Client: A tyrosine on the target's first helix sits in the middle of this site. The target is the protein component of bacterial ribonuclease P, with this sequence: MVKRQQFLDCYEQGRRYHSKGFILFVLERPVPPDHWRVGLAVSRKVGHAAHRNRVKRLLREFFRLHRASLPGGVDIVAVPKKHLDVPGLTLDTLTRDLEPAIAKIQADQERRSRQEGP

The starting minibinder is: SEIEREIARLLDLTYRYAKENGAEDPGKYRRQIKKILDFMDANIQKLTWEELHDLYLEAFNIINELGKKYLSKAQSDELFRGLIRILRLMKANQ

A model of the two together, with the target as the first chain:
């Protein structure tokens, strides 16, 4: 479980990335590159408990399967957009939705690393 | 209070930016956000973090919708920062 402070830090200090169905807040932290952490901010406005649980389950599976696609030492908060098609949401549609945002996160971090180098 | 001042500031900015950018009913966004934030403020001691966070996400989605339709990135970012500051202040008072 992501702690309350981790949500607040991501909202305040994180960079925002958009996909068709989600907003991702990404905060780079100076932690060992073991893995990232994700918090799921699925409001009651997404739908009934079953719909919310489905969105949470699919997000957890997506992030688990894409563990290597994100740099270690980031915290992520995933927020469904108001108009997310929950009945139509599958792991496949979620993956196609989020992959461009993940690619942009990677590209931005790679760019910042080159700028902060030597 | 600091929370009340920050709410008033955010609501004023929301209305002004919506109006400046040609929203058909700029007051709609202000009214919707005000209802949520006033309820949160009046009930800080009674709300769990999960309930407070859920209400924040409702307000967040309204600002996102306004920003997507009408606002520049800079204006949207300013509104989001205001909302996040309010959430942090409310959490600190629980």

How do they meet?

Consultant: That tyrosine, Tyr11, touches the binder's third and fourth helices. The third also covers the target's nonpolar strand residues Ile23, Phe25 and Val79, while the fourth lies along its Leu8, Glu12 and Arg16. All structures and effects on binding here are computed predictions, not laboratory measurements.

Client: What happens with leucine in place of Trp49, on the binder's third helix?

Consultant: A large predicted loss. Tryptophan rests against the target's Arg4 and Leu8, and with leucine the binder has no reliable placement. The broad ring probably supplies surface that leucine cannot.

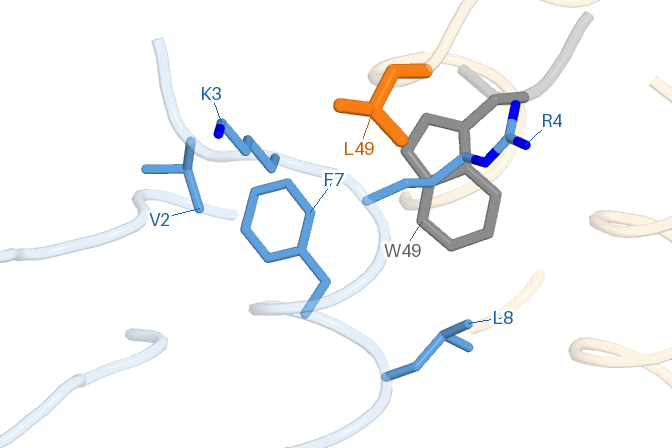
Leucine (orange) in place of the binder's Trp49 (gray), with target residues in blue, including Arg4, Phe7 and Leu8. The close-ups each come from a single predicted structure, whose polar contacts are dashed; the text follows the consensus of the predictions, so the two can differ.

Client: And arginine in place of Trp49?

Consultant: It is predicted to bind far worse, and no dependable arrangement emerges. Trading the ring for a positive charge beside the target's Arg4 may add repulsion to lost packing.

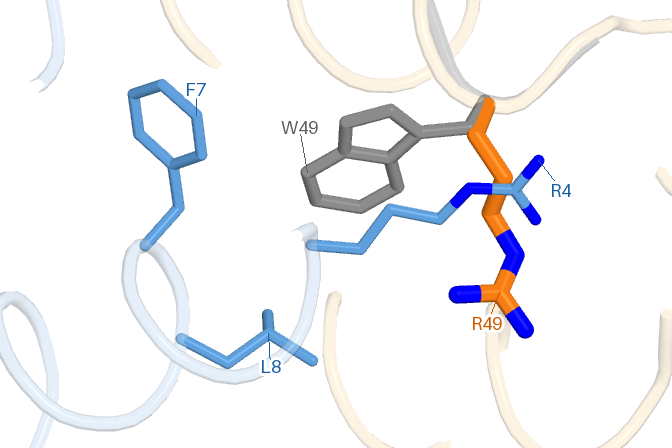
Arginine in place of Trp49, overlaid on the earlier design's pose, with the target's Arg4, Phe7 and Leu8.

Client: What about tyrosine in place of Phe60, further along that helix?

Consultant: The modelled interface deteriorates sharply. Phenylalanine covers the target's Ile23, Phe25 and Val79. Tyrosine loses Val79, and the binder's Asp54 loses its packing and backbone hydrogen bond with the target's Arg44. A hydroxyl seems poorly suited to this greasy patch.

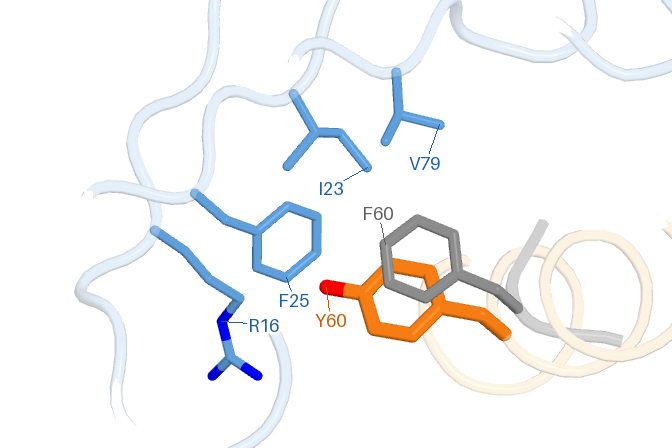
Tyrosine in place of Phe60, with the target's Arg16, Ile23, Phe25 and Val79.

Client: Phenylalanine in place of Leu57, on the same helix?

Consultant: That is expected to hurt. Leucine meets the target's Ala41, Ser43 and Val79, whereas the ring meets Tyr11, Phe25 and Val79. The binder's Asp54 again lets go of the target's Arg44, and a new salt bridge to that arginine from the binder's Glu4 apparently does not compensate.

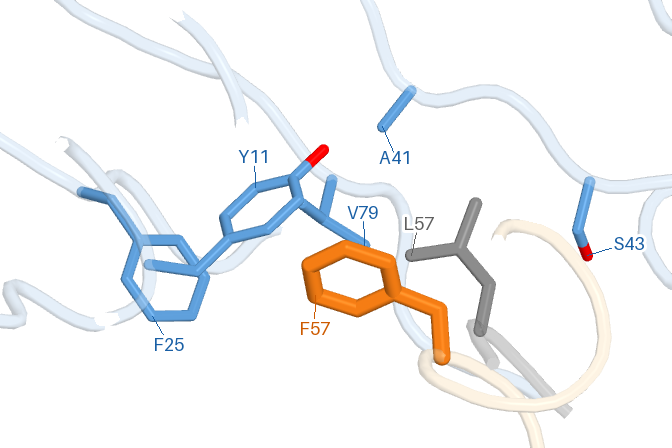
Phenylalanine in place of Leu57, with the target's Tyr11, Phe25, Ala41, Ser43 and Val79.

Client: On the binder's fourth helix, how does tyrosine in place of Leu87 fare?

Consultant: It is predicted to bind worse. Tyrosine keeps the contact with the target's Leu8 and adds a hydrogen bond to Glu12, but the binder shifts, giving up packing at the target's Ser43 and Arg44 and a salt bridge to Lys82. The shift may cost more than the new contacts return.

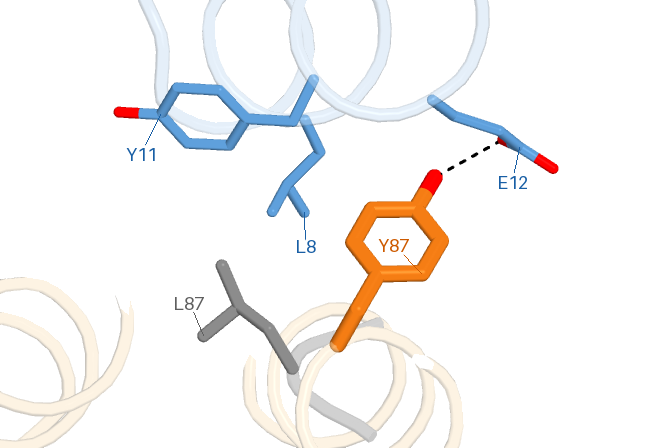
Tyrosine in place of Leu87, with the target's Leu8, Tyr11 and Glu12.

Client: Threonine in place of His53, on the third helix?

Consultant: The predicted loss is large. Histidine lies against the target's Phe7 and Tyr11 and hydrogen-bonds to the latter; with threonine, the binder's position becomes uncertain. Threonine is probably too short to do both jobs.

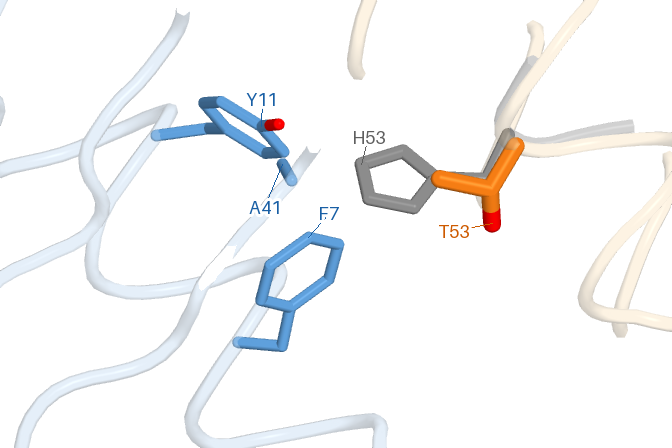
Threonine in place of His53, with the target's Phe7, Tyr11 and Ala41.

Client: What does tyrosine in place of Ile84 do on the fourth helix?

Consultant: It is predicted to be deleterious. Isoleucine touches the target's Tyr11 and Glu12. The new ring leaves Tyr11 for Leu8 and hydrogen-bonds to Glu12, while the binder's Arg88 loses its salt bridge to the target's Asp9. The ring may be too bulky to sit against Tyr11.

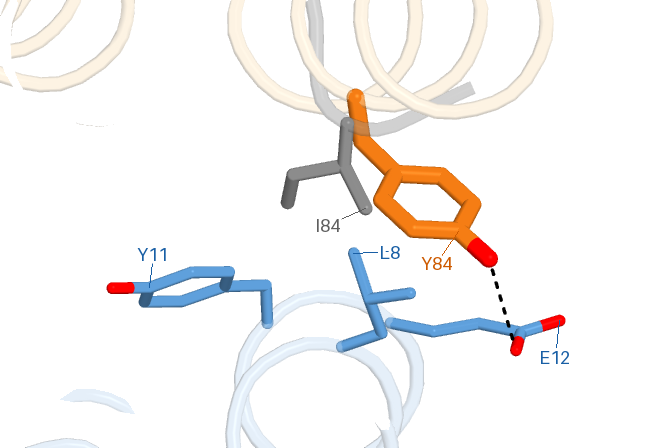
Tyrosine in place of Ile84, with the target's Leu8, Tyr11 and Glu12.

Client: Methionine in place of the binder's Leu57?

Consultant: This design is predicted to bind far worse, with no convincing docked position. Both residues are nonpolar, so leucine's branched shape may be what suits the target's Ala41 and Ser43.

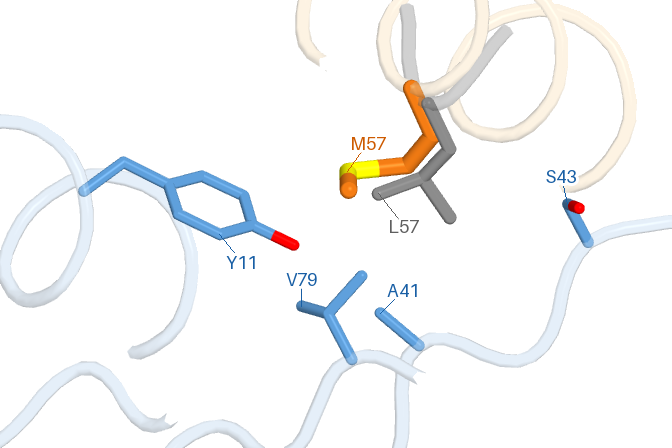
Methionine in place of Leu57, with the target's Tyr11, Ala41, Ser43 and Val79.

Client: Glutamine in place of the binder's Ile84?

Consultant: A large predicted loss, leaving no trustworthy complex to inspect. Where isoleucine meets the target's Tyr11 and Glu12, a polar amide might shed water without finding good partners.

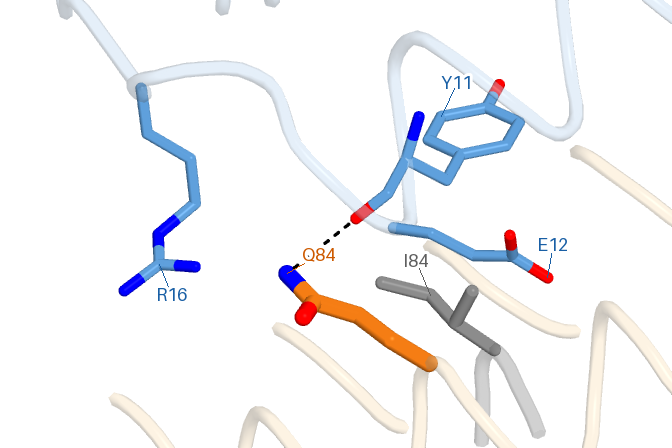
Glutamine in place of Ile84, with the target's Tyr11, Glu12 and Arg16.

Client: And tyrosine in place of the binder's Leu57?

Consultant: It is expected to hurt badly, and the binder finds no settled placement. A long ring with a polar tip probably fits poorly in leucine's space by the target's Ala41, Ser43 and Val79.

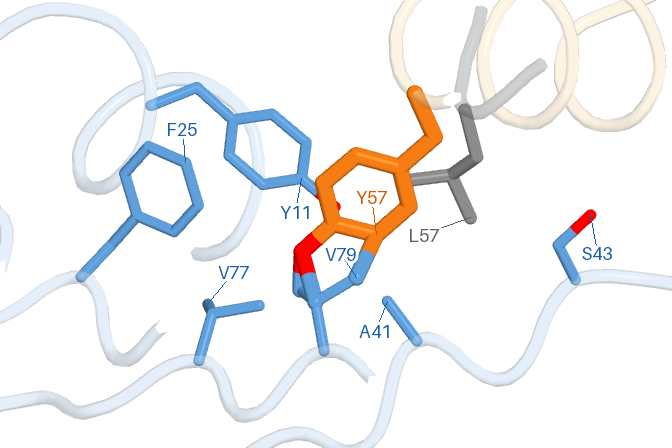
Tyrosine in place of Leu57, with target residues including Ala41, Ser43 and Val79.

Client: How about alanine in place of the binder's Ile84?

Consultant: A large predicted gain, so this replaces the starting sequence as the best design so far. Alanine still touches the target's Tyr11 and Glu12, and its small methyl group may let the helices sit together more comfortably. Elsewhere, the binder's Lys68 is no longer near the like-charged target Lys81, although Leu57 loses the target's Val79 and Glu65 its salt bridge to the target's Lys82.

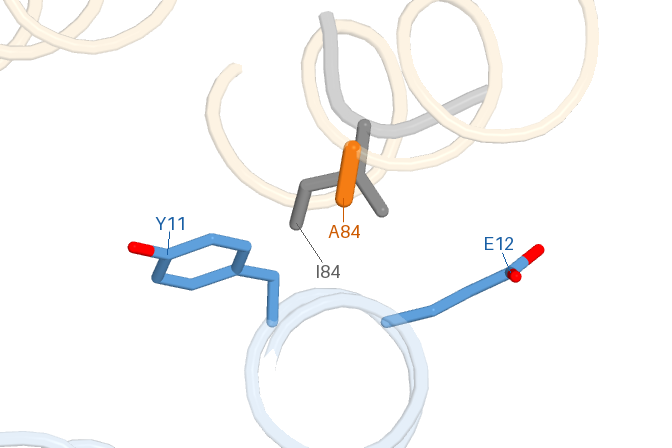
Alanine in place of Ile84, with the target's Tyr11 and Glu12.

Client: With Ala84 carried forward, what about glutamate in place of Trp49?

Consultant: The modelled interface deteriorates greatly, and no clear binding arrangement remains. Glutamate could in principle pair with the target's Arg4, but charge seems no substitute for a ring spanning Arg4 and Leu8.

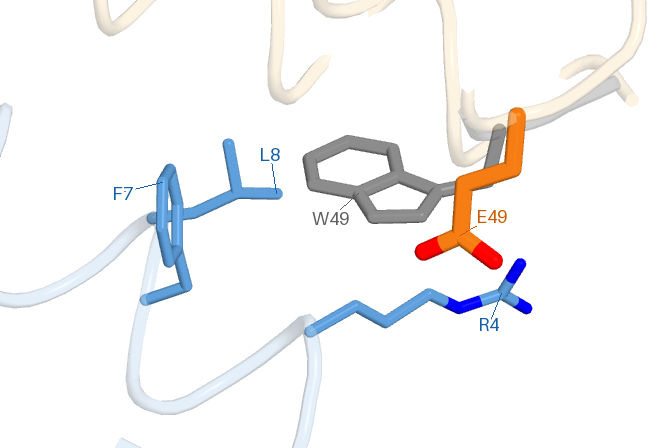
Glutamate in place of Trp49, with the target's Arg4, Phe7 and Leu8.

Client: Tyrosine in place of Trp49?

Consultant: That too is predicted to bind far worse. It keeps the target's Arg4 but loses Leu8, and the binder's Asp54 stops packing against the target's Arg44. Being aromatic appears insufficient without tryptophan's breadth.

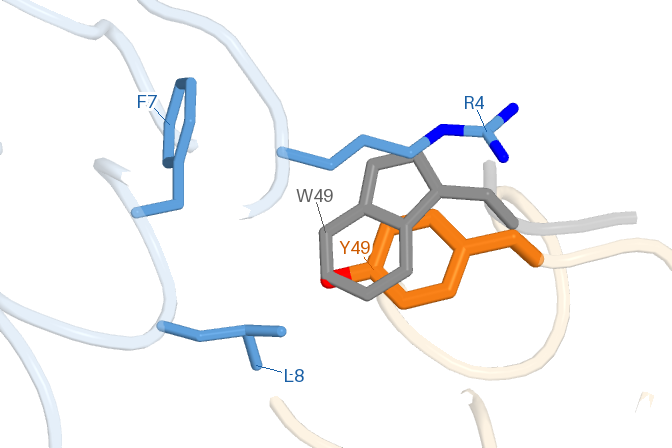
Tyrosine in place of Trp49, with the target's Arg4, Phe7 and Leu8.

Client: Histidine in place of Phe80, on the fourth helix?

Consultant: The change is predicted to be neutral and is not kept. Either ring lies against the target's Arg16, suggesting that both offer an adequate flat face. The binder's Lys73 is no longer close to that arginine, with no evident benefit.

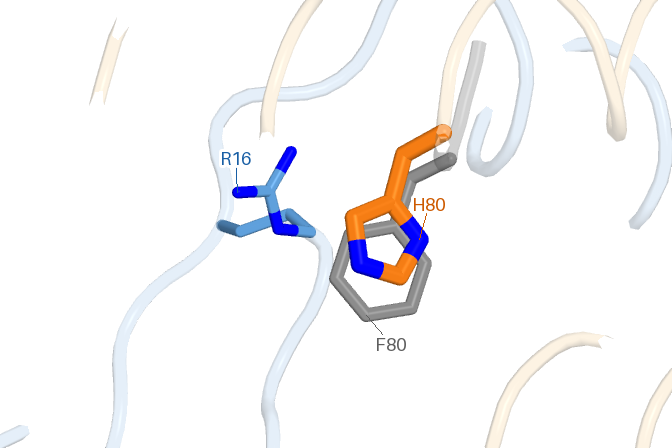
Histidine in place of Phe80, with the target's Arg16.

Client: Valine in place of Phe39, on the binder's second helix?

Consultant: Predicted binding is about the same, so phenylalanine stays. Neither residue makes lasting contact with the target. The binder's Trp49 picks up the target's Phe7, but that makes no clear difference.

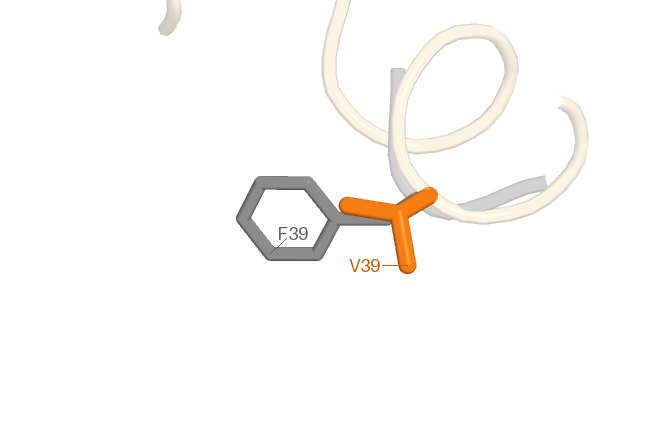
Valine in place of Phe39, with no target residue near enough to be drawn.

Client: Alanine in place of Lys91, on the fourth helix?

Consultant: The modelled interface improves, making this the best design so far. Lysine touches the target's Arg4 and Leu8 but brings its positive charge near the arginine's. Alanine keeps both contacts and probably relieves the repulsion. The binder's Trp49 also gains the target's Phe7.

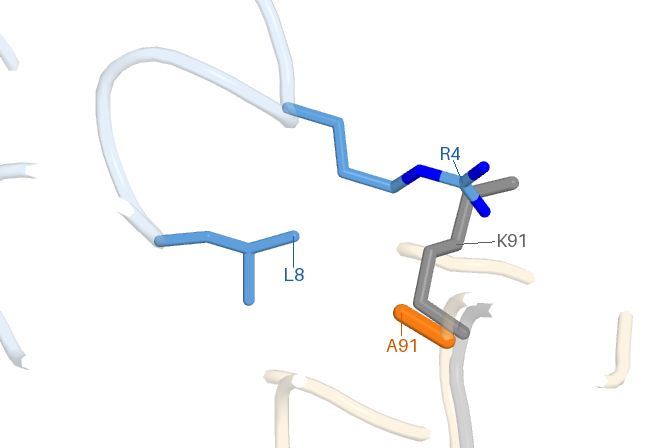
Alanine in place of Lys91, with the target's Arg4 and Leu8.

Client: Keeping Ala84 and Ala91, what about alanine in place of Leu57?

Consultant: It is predicted to be strongly deleterious. Leucine sits against the target's Ala41 and Ser43, whereas alanine only grazes Ser43, probably leaving a gap. A new hydrogen bond from the binder's Asn61 to the backbone of the target's Lys82 does not appear to make up for it.

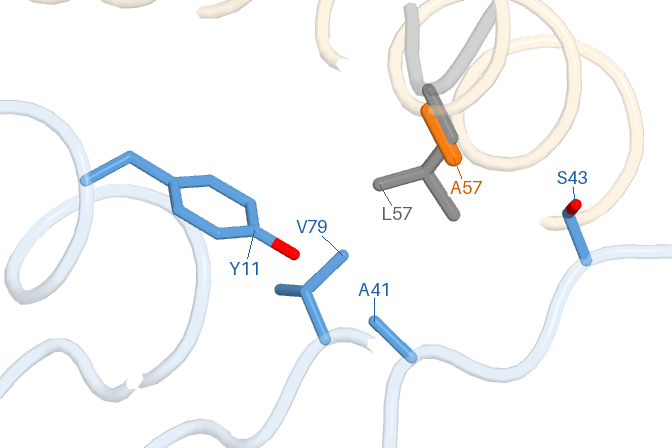
Alanine in place of Leu57, with the target's Tyr11, Ala41, Ser43 and Val79.

Client: Which design comes out best overall?

Consultant: The one with alanine in place of both Ile84 and Lys91, which is predicted to bind far better than the start, with a confidently modelled interface. Its sequence is: SEIEREIARLLDLTYRYAKENGAEDPGKYRRQIKKILDFMDANIQKLTWEELHDLYLEAFNIINELGKKYLSKAQSDELFRGLARILRLMAANQ

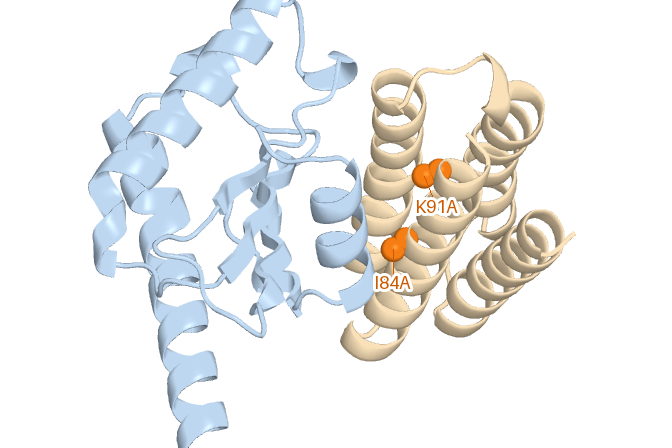
The whole final complex, with the target pale blue, the binder pale orange and the changed side chains, Ala84 and Ala91, as orange spheres.

Client: So what does this target want from a binder?

Consultant: The predictions favor closely fitted side chains on the binder's third helix. That means a broad Trp49 over the target's Arg4, Phe7 and Leu8, His53 hydrogen-bonded to the target's Tyr11, a branched Leu57 against its Ala41 and Ser43, and a nonpolar Phe60 on its strand patch. The hold of the binder's Asp54 on the target's Arg44 weakens in several poorer designs, though no change tests it directly.

On the binder's fourth helix, they favor small, uncharged alanine at 84 and 91 and leucine over tyrosine at 87, and they accept either phenylalanine or histidine at 80. They argue against shrinking the third helix's anchors, putting a ring or methionine at 57, adding a hydroxyl at 60, placing bulky or polar groups at 84, or bringing positive charge near the target's Arg4.